# Tuning a minibinder against a Microbacterium TIM barrel protein

The starting design was a 90-residue minibinder facing a TIM barrel protein from Microbacterium. Its helix lay along the target helix spanning A100 to R119, while its last strand paired with target residues E88 to V90. All structures and outcomes here were computed, and real binding may differ.

Target sequence, possibly a single domain: MRLVDDVGSAHLGICLDPANVVARLEDPRACVEAAASATRNVHVKDFAFSRRDGWVGFTYAGAPMGTGLHDYVHLRATVRPVERGIDEIVEHWLPWQGDAETTIRTERDWTRTTLEYLRRTP

Starting binder: HPDVYLRLSAPDGSSLFFESDDPDKLDPAFAPFPSPDGGVKNINGWLRLRRDDDDDDDDKLIDKAYDALEEIVKQFKSKTTPTLRVILQN

The two are predicted to dock like this:
């Protein structure tokens, strides 16, 4: 189990993306705290669970920023990307909206929502 | 160093790139040759916004980038989710 870690591991960083932590059924707040010092960039998206039509079960997908499960306020306070010069990269888990034009217009709306959220979040 | 970068990939694996310091220069007339299969497989791109930029200027850049992307999408059909990464450079 030797990765590039002997030579490059001290220079490697983490792309912190809590949506993937939740996908693994792990505690995203604990993972954010554990990864904070090694974080080189942050992927910004929100996410939520919803019930499937007509049956027991759920869908896990992206959500407009501020409407899902992500505690971004805690992430901002823990990782401190603004103070540390760490890029915040907006990338959505946008479900297909039926056609490409509607999907891209929806992505625009989510991107604007996320940037407004980031501007007002300490 | 470009503030805007878009890559369009066709189902046959070919790609065309748009790079610009200015979203107003993303002209659909530079659009890629259409795929013979009538579509674009993926649209990938990024837009860099700097923390010191004015919020109104950033909003205009986003709108211009998405306007250009929407025009490209109208020319080509896509069966995959388009993605544009917006990088807030702190």
């Amino acid at each position: 189990m030797r990765l590039v870690d002997d030579v490059g591991s001290a220079h490697l960083g983490i792309c912190l993306d809590p949506a993937n932590v939740v996908a693994r059924l792990e505690d995203p707040r604990a993972c954010v705290e554990a990864a904070a010092s090694a974080t080189r960039n942050v992927h910004v998206k929100d996410f939520a669970f919803s019930r499937r039509d007509g049956w027991v079960g759920f869908t896990y997908a992206g959500a407009p920023m501020g409407t899902g499960l992500h505690d971004y306020v805690h992430l901002r306070a823990t990782v401190r990307p603004v103070e540390r010069g760490i890029d915040e990269i907006v990338e959505h888990w946008l479900p297909w909206q039926g056609d490409a034009e509607t999907t891209i217009r929806t992505e625009r709306d989510w991107t604007r929502t996320t940037l407004e959220y980031l501007r007002r979040t300490p | 160093h470009p503030d805007v970068y878009l890559r369009l990939s066709a189902p046959d694996g070919s790609s065309l790139f748009f790079e610009s310091d200015d979203p107003d220069k993303l002209d659909p007339a530079f659009a890629p040759f259409p795929s013979p299969d009538g579509g674009v497989k993926n649209i990938n791109g990024w837009l860099r916004l700097r923390r010191d930029d004015d919020d109104d200027d950033d909003d205009k850049l986003i709108d211009k980038a998405y306007d250009a992307l929407e025009e490209i999408v109208k020319q080509f059909k896509s069966k995959t989710t388009p993605t544009l990464r917006v990088i807030l450079q702190n």

Each candidate was built on and compared with the baseline, the best design up to that point.

## 1. Y66F + L84R

Binder helix residue Y66 lay against target I104 and R108 and hydrogen-bonded to E107 and T111. Strand residue L84 made a backbone hydrogen bond to target E107. Predicted binding suffered badly. No reliable pose emerged, leaving the cause unclear.

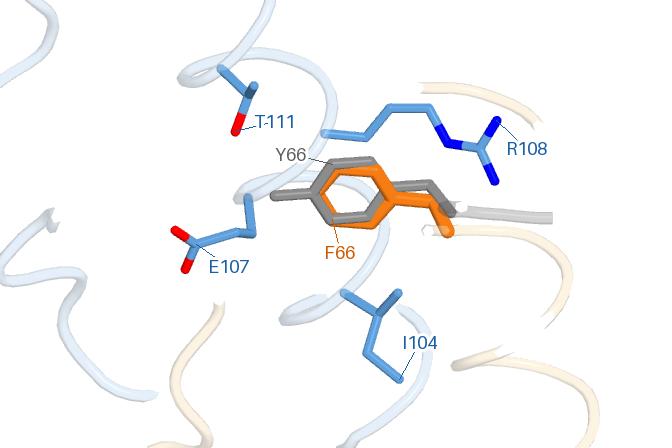
Y66F near target I104, E107, R108 and T111, with the old side chain gray, the new one orange and target residues blue. The close-ups each come from a single predicted structure, whose polar contacts are dashed; a bond that most other predictions lack is treated as absent in the text.

## 2. L84K + I87L

Along the binder's strand, L84 bonded to target E107, and I87 rested on target D87 and I89. Expected affinity fell steeply. The binder shifted and neither new residue held contact, suggesting disrupted strand pairing.

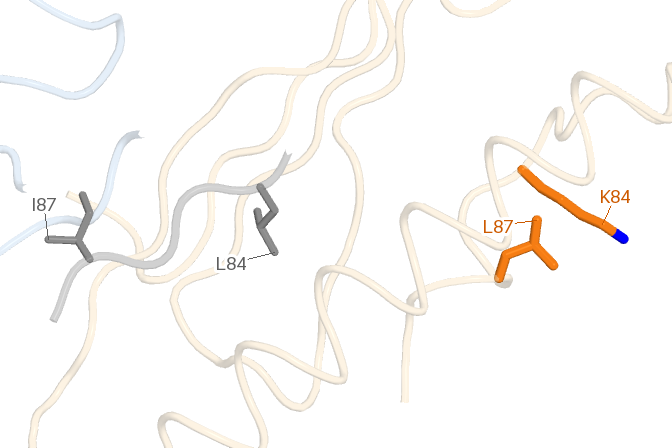
L84K and I87L, with the old binder overlaid on the new pose.

## 3. D53G + L69M

The binder's loop residue D53 had no lasting contact, while helix residue L69 touched target I104. The pair strengthened modelled binding and became the baseline. G53 stayed clear and M69 only grazed target I104 and E107, so contacts did not explain the gain.

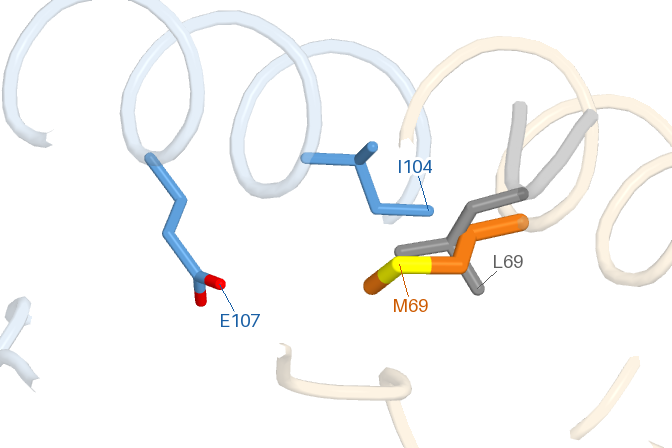
L69M beside target I104 and E107.

## 4. R51N + D55L

Binder strand residue R51 touched target V82, bonded to the I86 backbone and paired with E88. On the helix, D55 formed a salt bridge with target R119. Predicted binding suffered. N51 merely brushed V82, and L55 met R119 without a complementary charge. Polar contacts had perhaps been surrendered with too little packing in return.

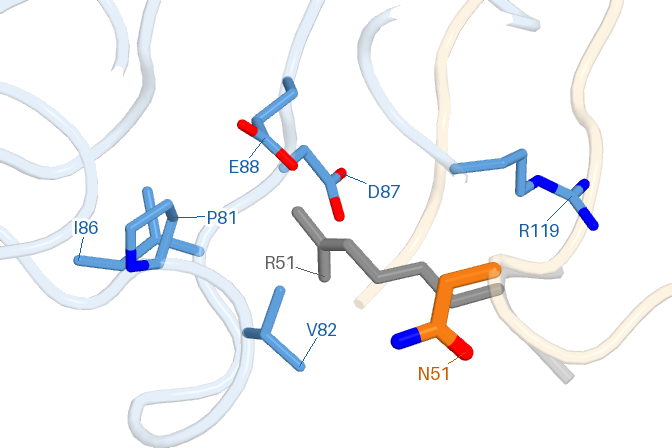
R51N near target V82, I86 and E88.

## 5. V73S + V86E

Binder helix residue V73 touched target I104, and V86 paired backbones with target V90. Expected affinity dropped sharply. The pose moved, S73 skimmed target A100 and I104, and E86 lost the pairing. Polar side chains probably suited these greasy surroundings poorly.

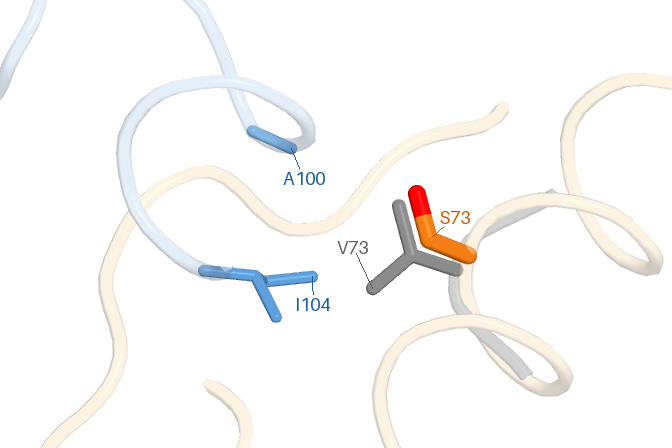
V73S beside target A100 and I104.

## 6. Y66H + R85L

Binder Y66 hydrogen-bonded to target E107 and T111, while strand residue R85 touched target I89 and paired with E91. These swaps greatly weakened modelled binding. H66 kept the E107 bond but missed T111, and L85 touched E91 without a salt bridge. Either loss could have mattered.

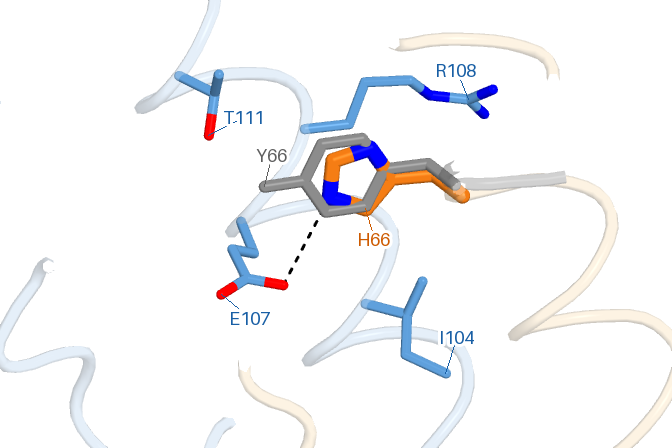
Y66H among target I104, E107, R108 and T111.

## 7. L49M + I62S

Binder strand residue L49 grazed target L115, and helix residue I62 lay against target R112 and L115. Predicted binding was much poorer. No dependable pose appeared, though a small, polar serine would plausibly cover L115 badly.

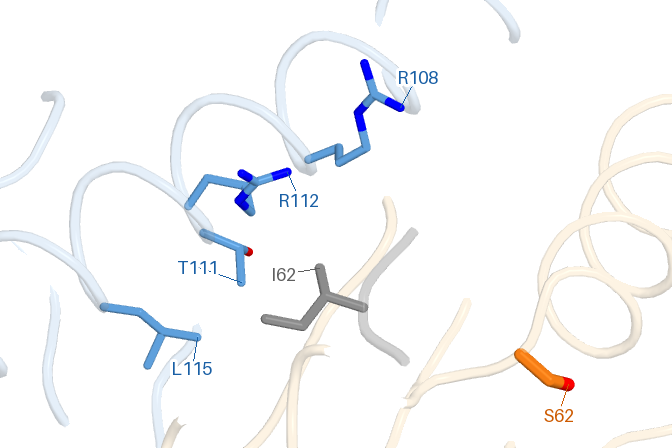
I62S overlaid on the earlier pose, near target R112 and L115.

## 8. D59E + I62R

On the binder's helix, D59 bridged target R112 and R119, while I62 touched R112 and L115. Expected affinity decreased. E59 lost contact, R62 kept only L115, and binder D63 lost its bridge to R112. A positive charge was probably awkward on this arginine-rich face.

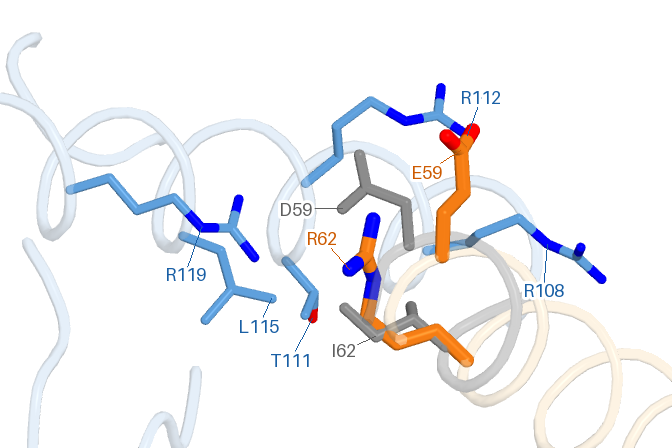
D59E and I62R near target R112, L115 and R119.

## 9. L49K + Y66F

Binder L49 brushed target L115, and Y66 bonded to target E107 and T111. The combination weakened modelled binding considerably. K49 made no lasting contact, while F66 stayed against the target helix but lost both hydrogen bonds. Three poor candidates had now replaced Y66, suggesting its hydroxyl mattered, although each carried a second swap.

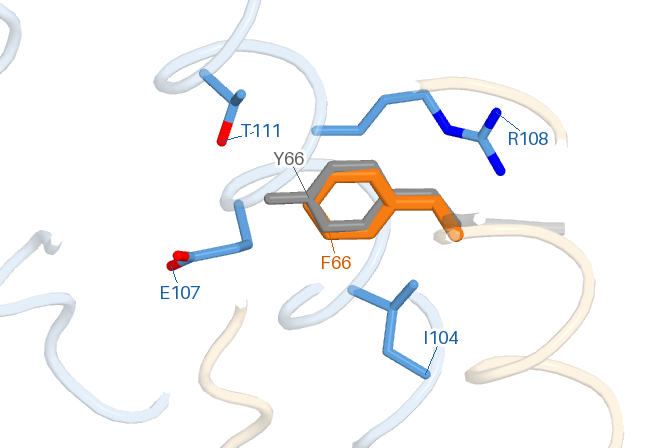
Y66F against target I104, E107, R108 and T111.

## 10. R51I + E70L

Binder R51 contacted target V82, I86 and E88, while helix residue E70 sat close to the like-charged target E101. Predicted binding improved, and this became the baseline. I51 settled on target L115, L70 lay across target E101, I104 and R105, and binder T81 gained contact with target W96. Less repulsion and more hydrophobic packing probably outweighed R51's lost bonds, though neither swap was tested alone.

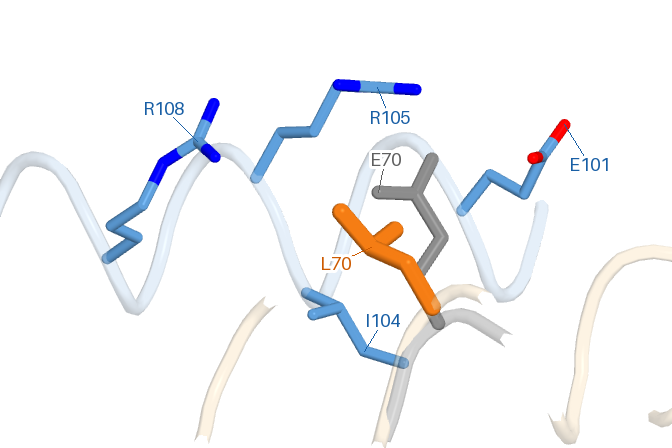
E70L among target E101, I104, R105 and R108.

## 11. K74R + P82Y

Binder helix residue K74 touched target E101, and loop residue P82 had no stable contact. Expected affinity fell a long way. R74 gained a salt bridge to E101, but Y82 only skimmed target I104 and E107, and binder T81 left target A100 and I104. Removing proline may have loosened the loop.

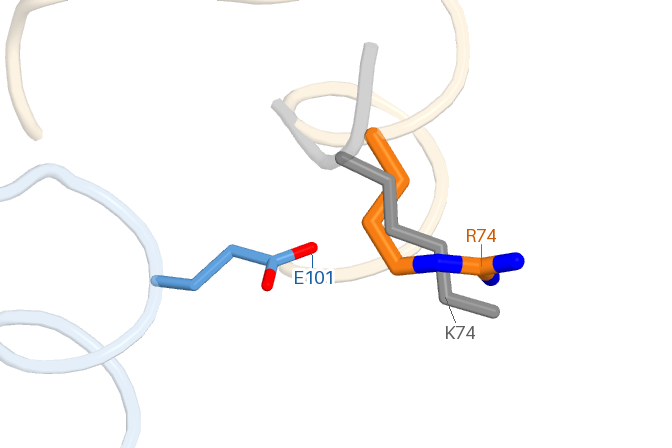
K74R beside target E101.

## 12. K74R + T80M

Binder K74 rested on target E101, and loop residue T80 grazed target W96 and A100. The pair left modelled binding far weaker. R74 again bridged E101 but also neared the positive target R105. M80 lost contact, as did binder I51 and D55. The new bridge apparently could not offset losses elsewhere.

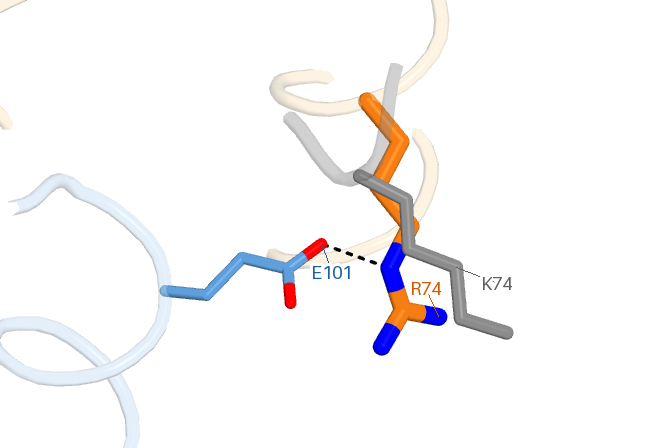
K74R next to target E101.

## 13. D63E + Q89D

Binder helix residue D63 paired with target R112, and Q89, near the chain's end, brushed target D87. Predicted binding declined. E63 bridged both target R108 and R112, and binder R50 gained a bridge to D87. However, D89 put a negative charge beside D87, possibly outweighing both gains.

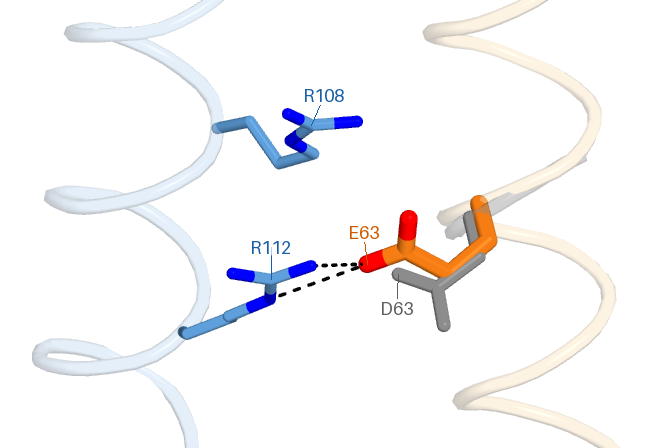
D63E with target R108 and R112.

## 14. L88A + N90F

Binder L88 paired backbones with target E88. Terminal N90 nestled against target P81, V82 and G85, hydrogen-bonding to E88 and the I86 backbone. Expected affinity decreased greatly. A88 kept its pairing, but F90 lay on target V82, L118 and R119 without asparagine's hydrogen bonds, a likely cost.

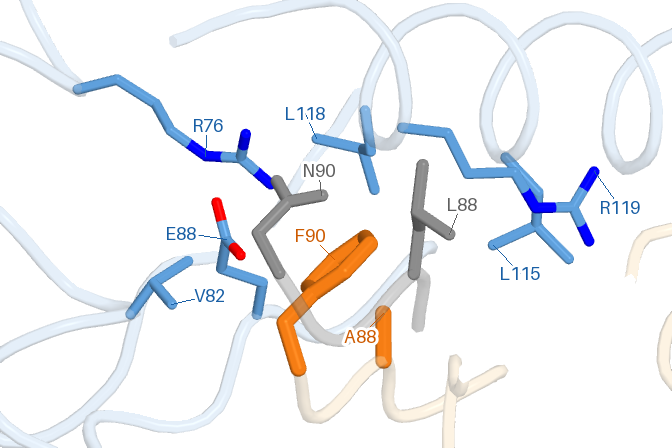
L88A and N90F near target V82, E88, L118 and R119, with the old binder overlaid on the new pose.

## 15. V86A + L88F

Binder V86 and L88 paired backbones with target V90 and E88, respectively, and V86 also leaned on V90. These swaps severely weakened modelled binding. Both pairings survived and F88 reached target V90 and L115, but the pose shifted and binder Y66 lost its bond to target E107. Redistributing bulk along the strand may have unseated the helix.

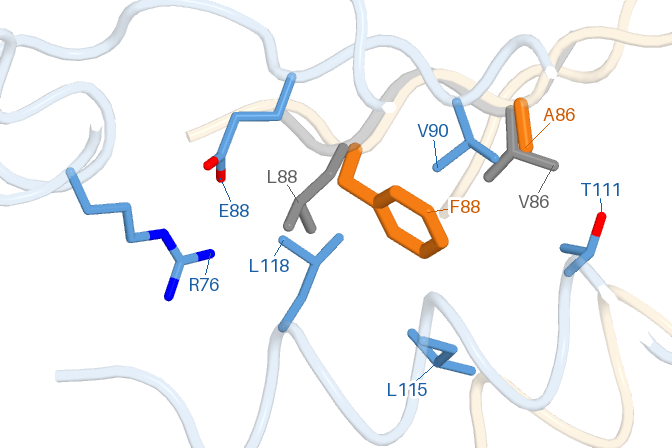
V86A and L88F near target E88, V90 and L115.

## 16. D63Y + Q89K

Binder D63 bridged target R112, and Q89 grazed target D87. Predicted binding suffered heavily. Y63 lay against target R108 and R112 with no charge to offer, while K89 still only brushed D87. Binder Y66 and L84 both lost their bonds to target E107, which probably added to the cost.

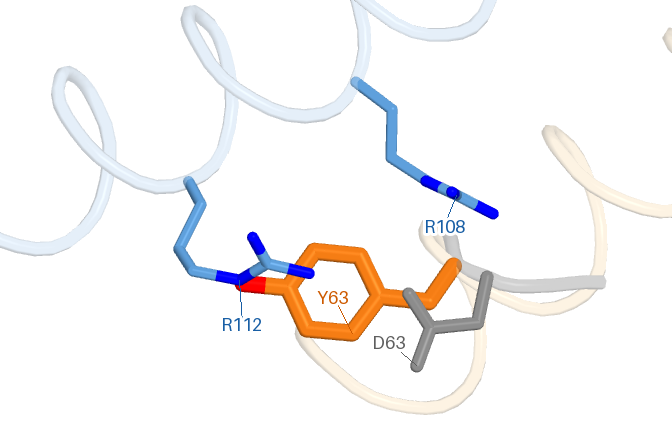
D63Y against target R108 and R112.

## 17. D59E + N90I

Binder D59 paired with target R119, and N90 bonded to target I86 and E88. Expected affinity dropped markedly. E59 bridged target R112 and R119 but approached the like-charged E116, while I90 touched only target L118. As with phenylalanine, losing the terminal hydrogen bonds was a plausible cause.

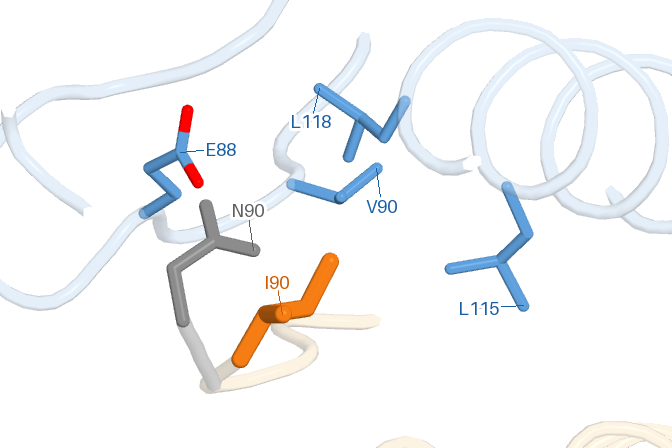
N90I near target E88 and L118, with the old binder overlaid on the new pose.

## What this target wants

Candidate 10 was best overall, carrying R51I + D53G + L69M + E70L. It had a confidently modelled interface and better predicted binding than the start.

Final binder: HPDVYLRLSAPDGSSLFFESDDPDKLDPAFAPFPSPDGGVKNINGWLRLRIDGDDDDDDKLIDKAYDAMLEIVKQFKSKTTPTLRVILQN

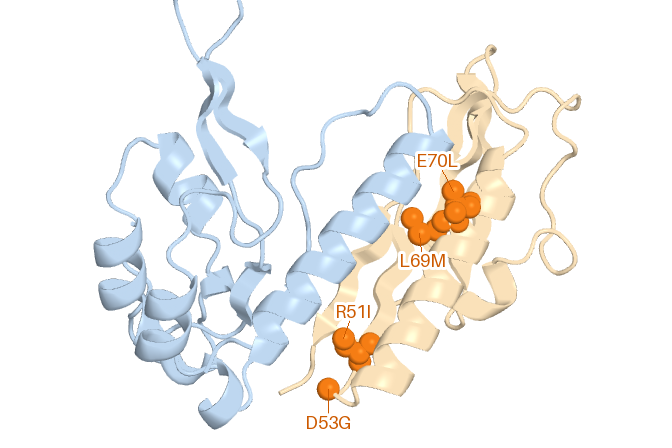
The final complex, target pale blue and binder pale orange, with changed side chains as orange spheres.

Because swaps came in pairs, lessons about single positions remain inferences. On the binder's helix, the predictions favor tyrosine at 66, bonding to target E107 and T111, and hydrophobic residues at 69, 70 and 73 around target I104. They also favor isoleucines at binder 51 and 62 covering target L115, with aspartates at 55, 59 and 63 facing target R112 and R119.

Along the binder's last strand, they favor keeping L84, V86, I87 and L88, with backbone pairing to target E88 and V90. Binder R85 supplies a positive partner for target E91, and the small, polar N90 secures the end.

The predictions argue against polar replacements for the hydrophobic contacts, greasy residues at binder 90, changes to the loop around binder T81, and like charges placed side by side. An extra salt bridge was no guarantee of better predicted binding, especially when established contacts slipped.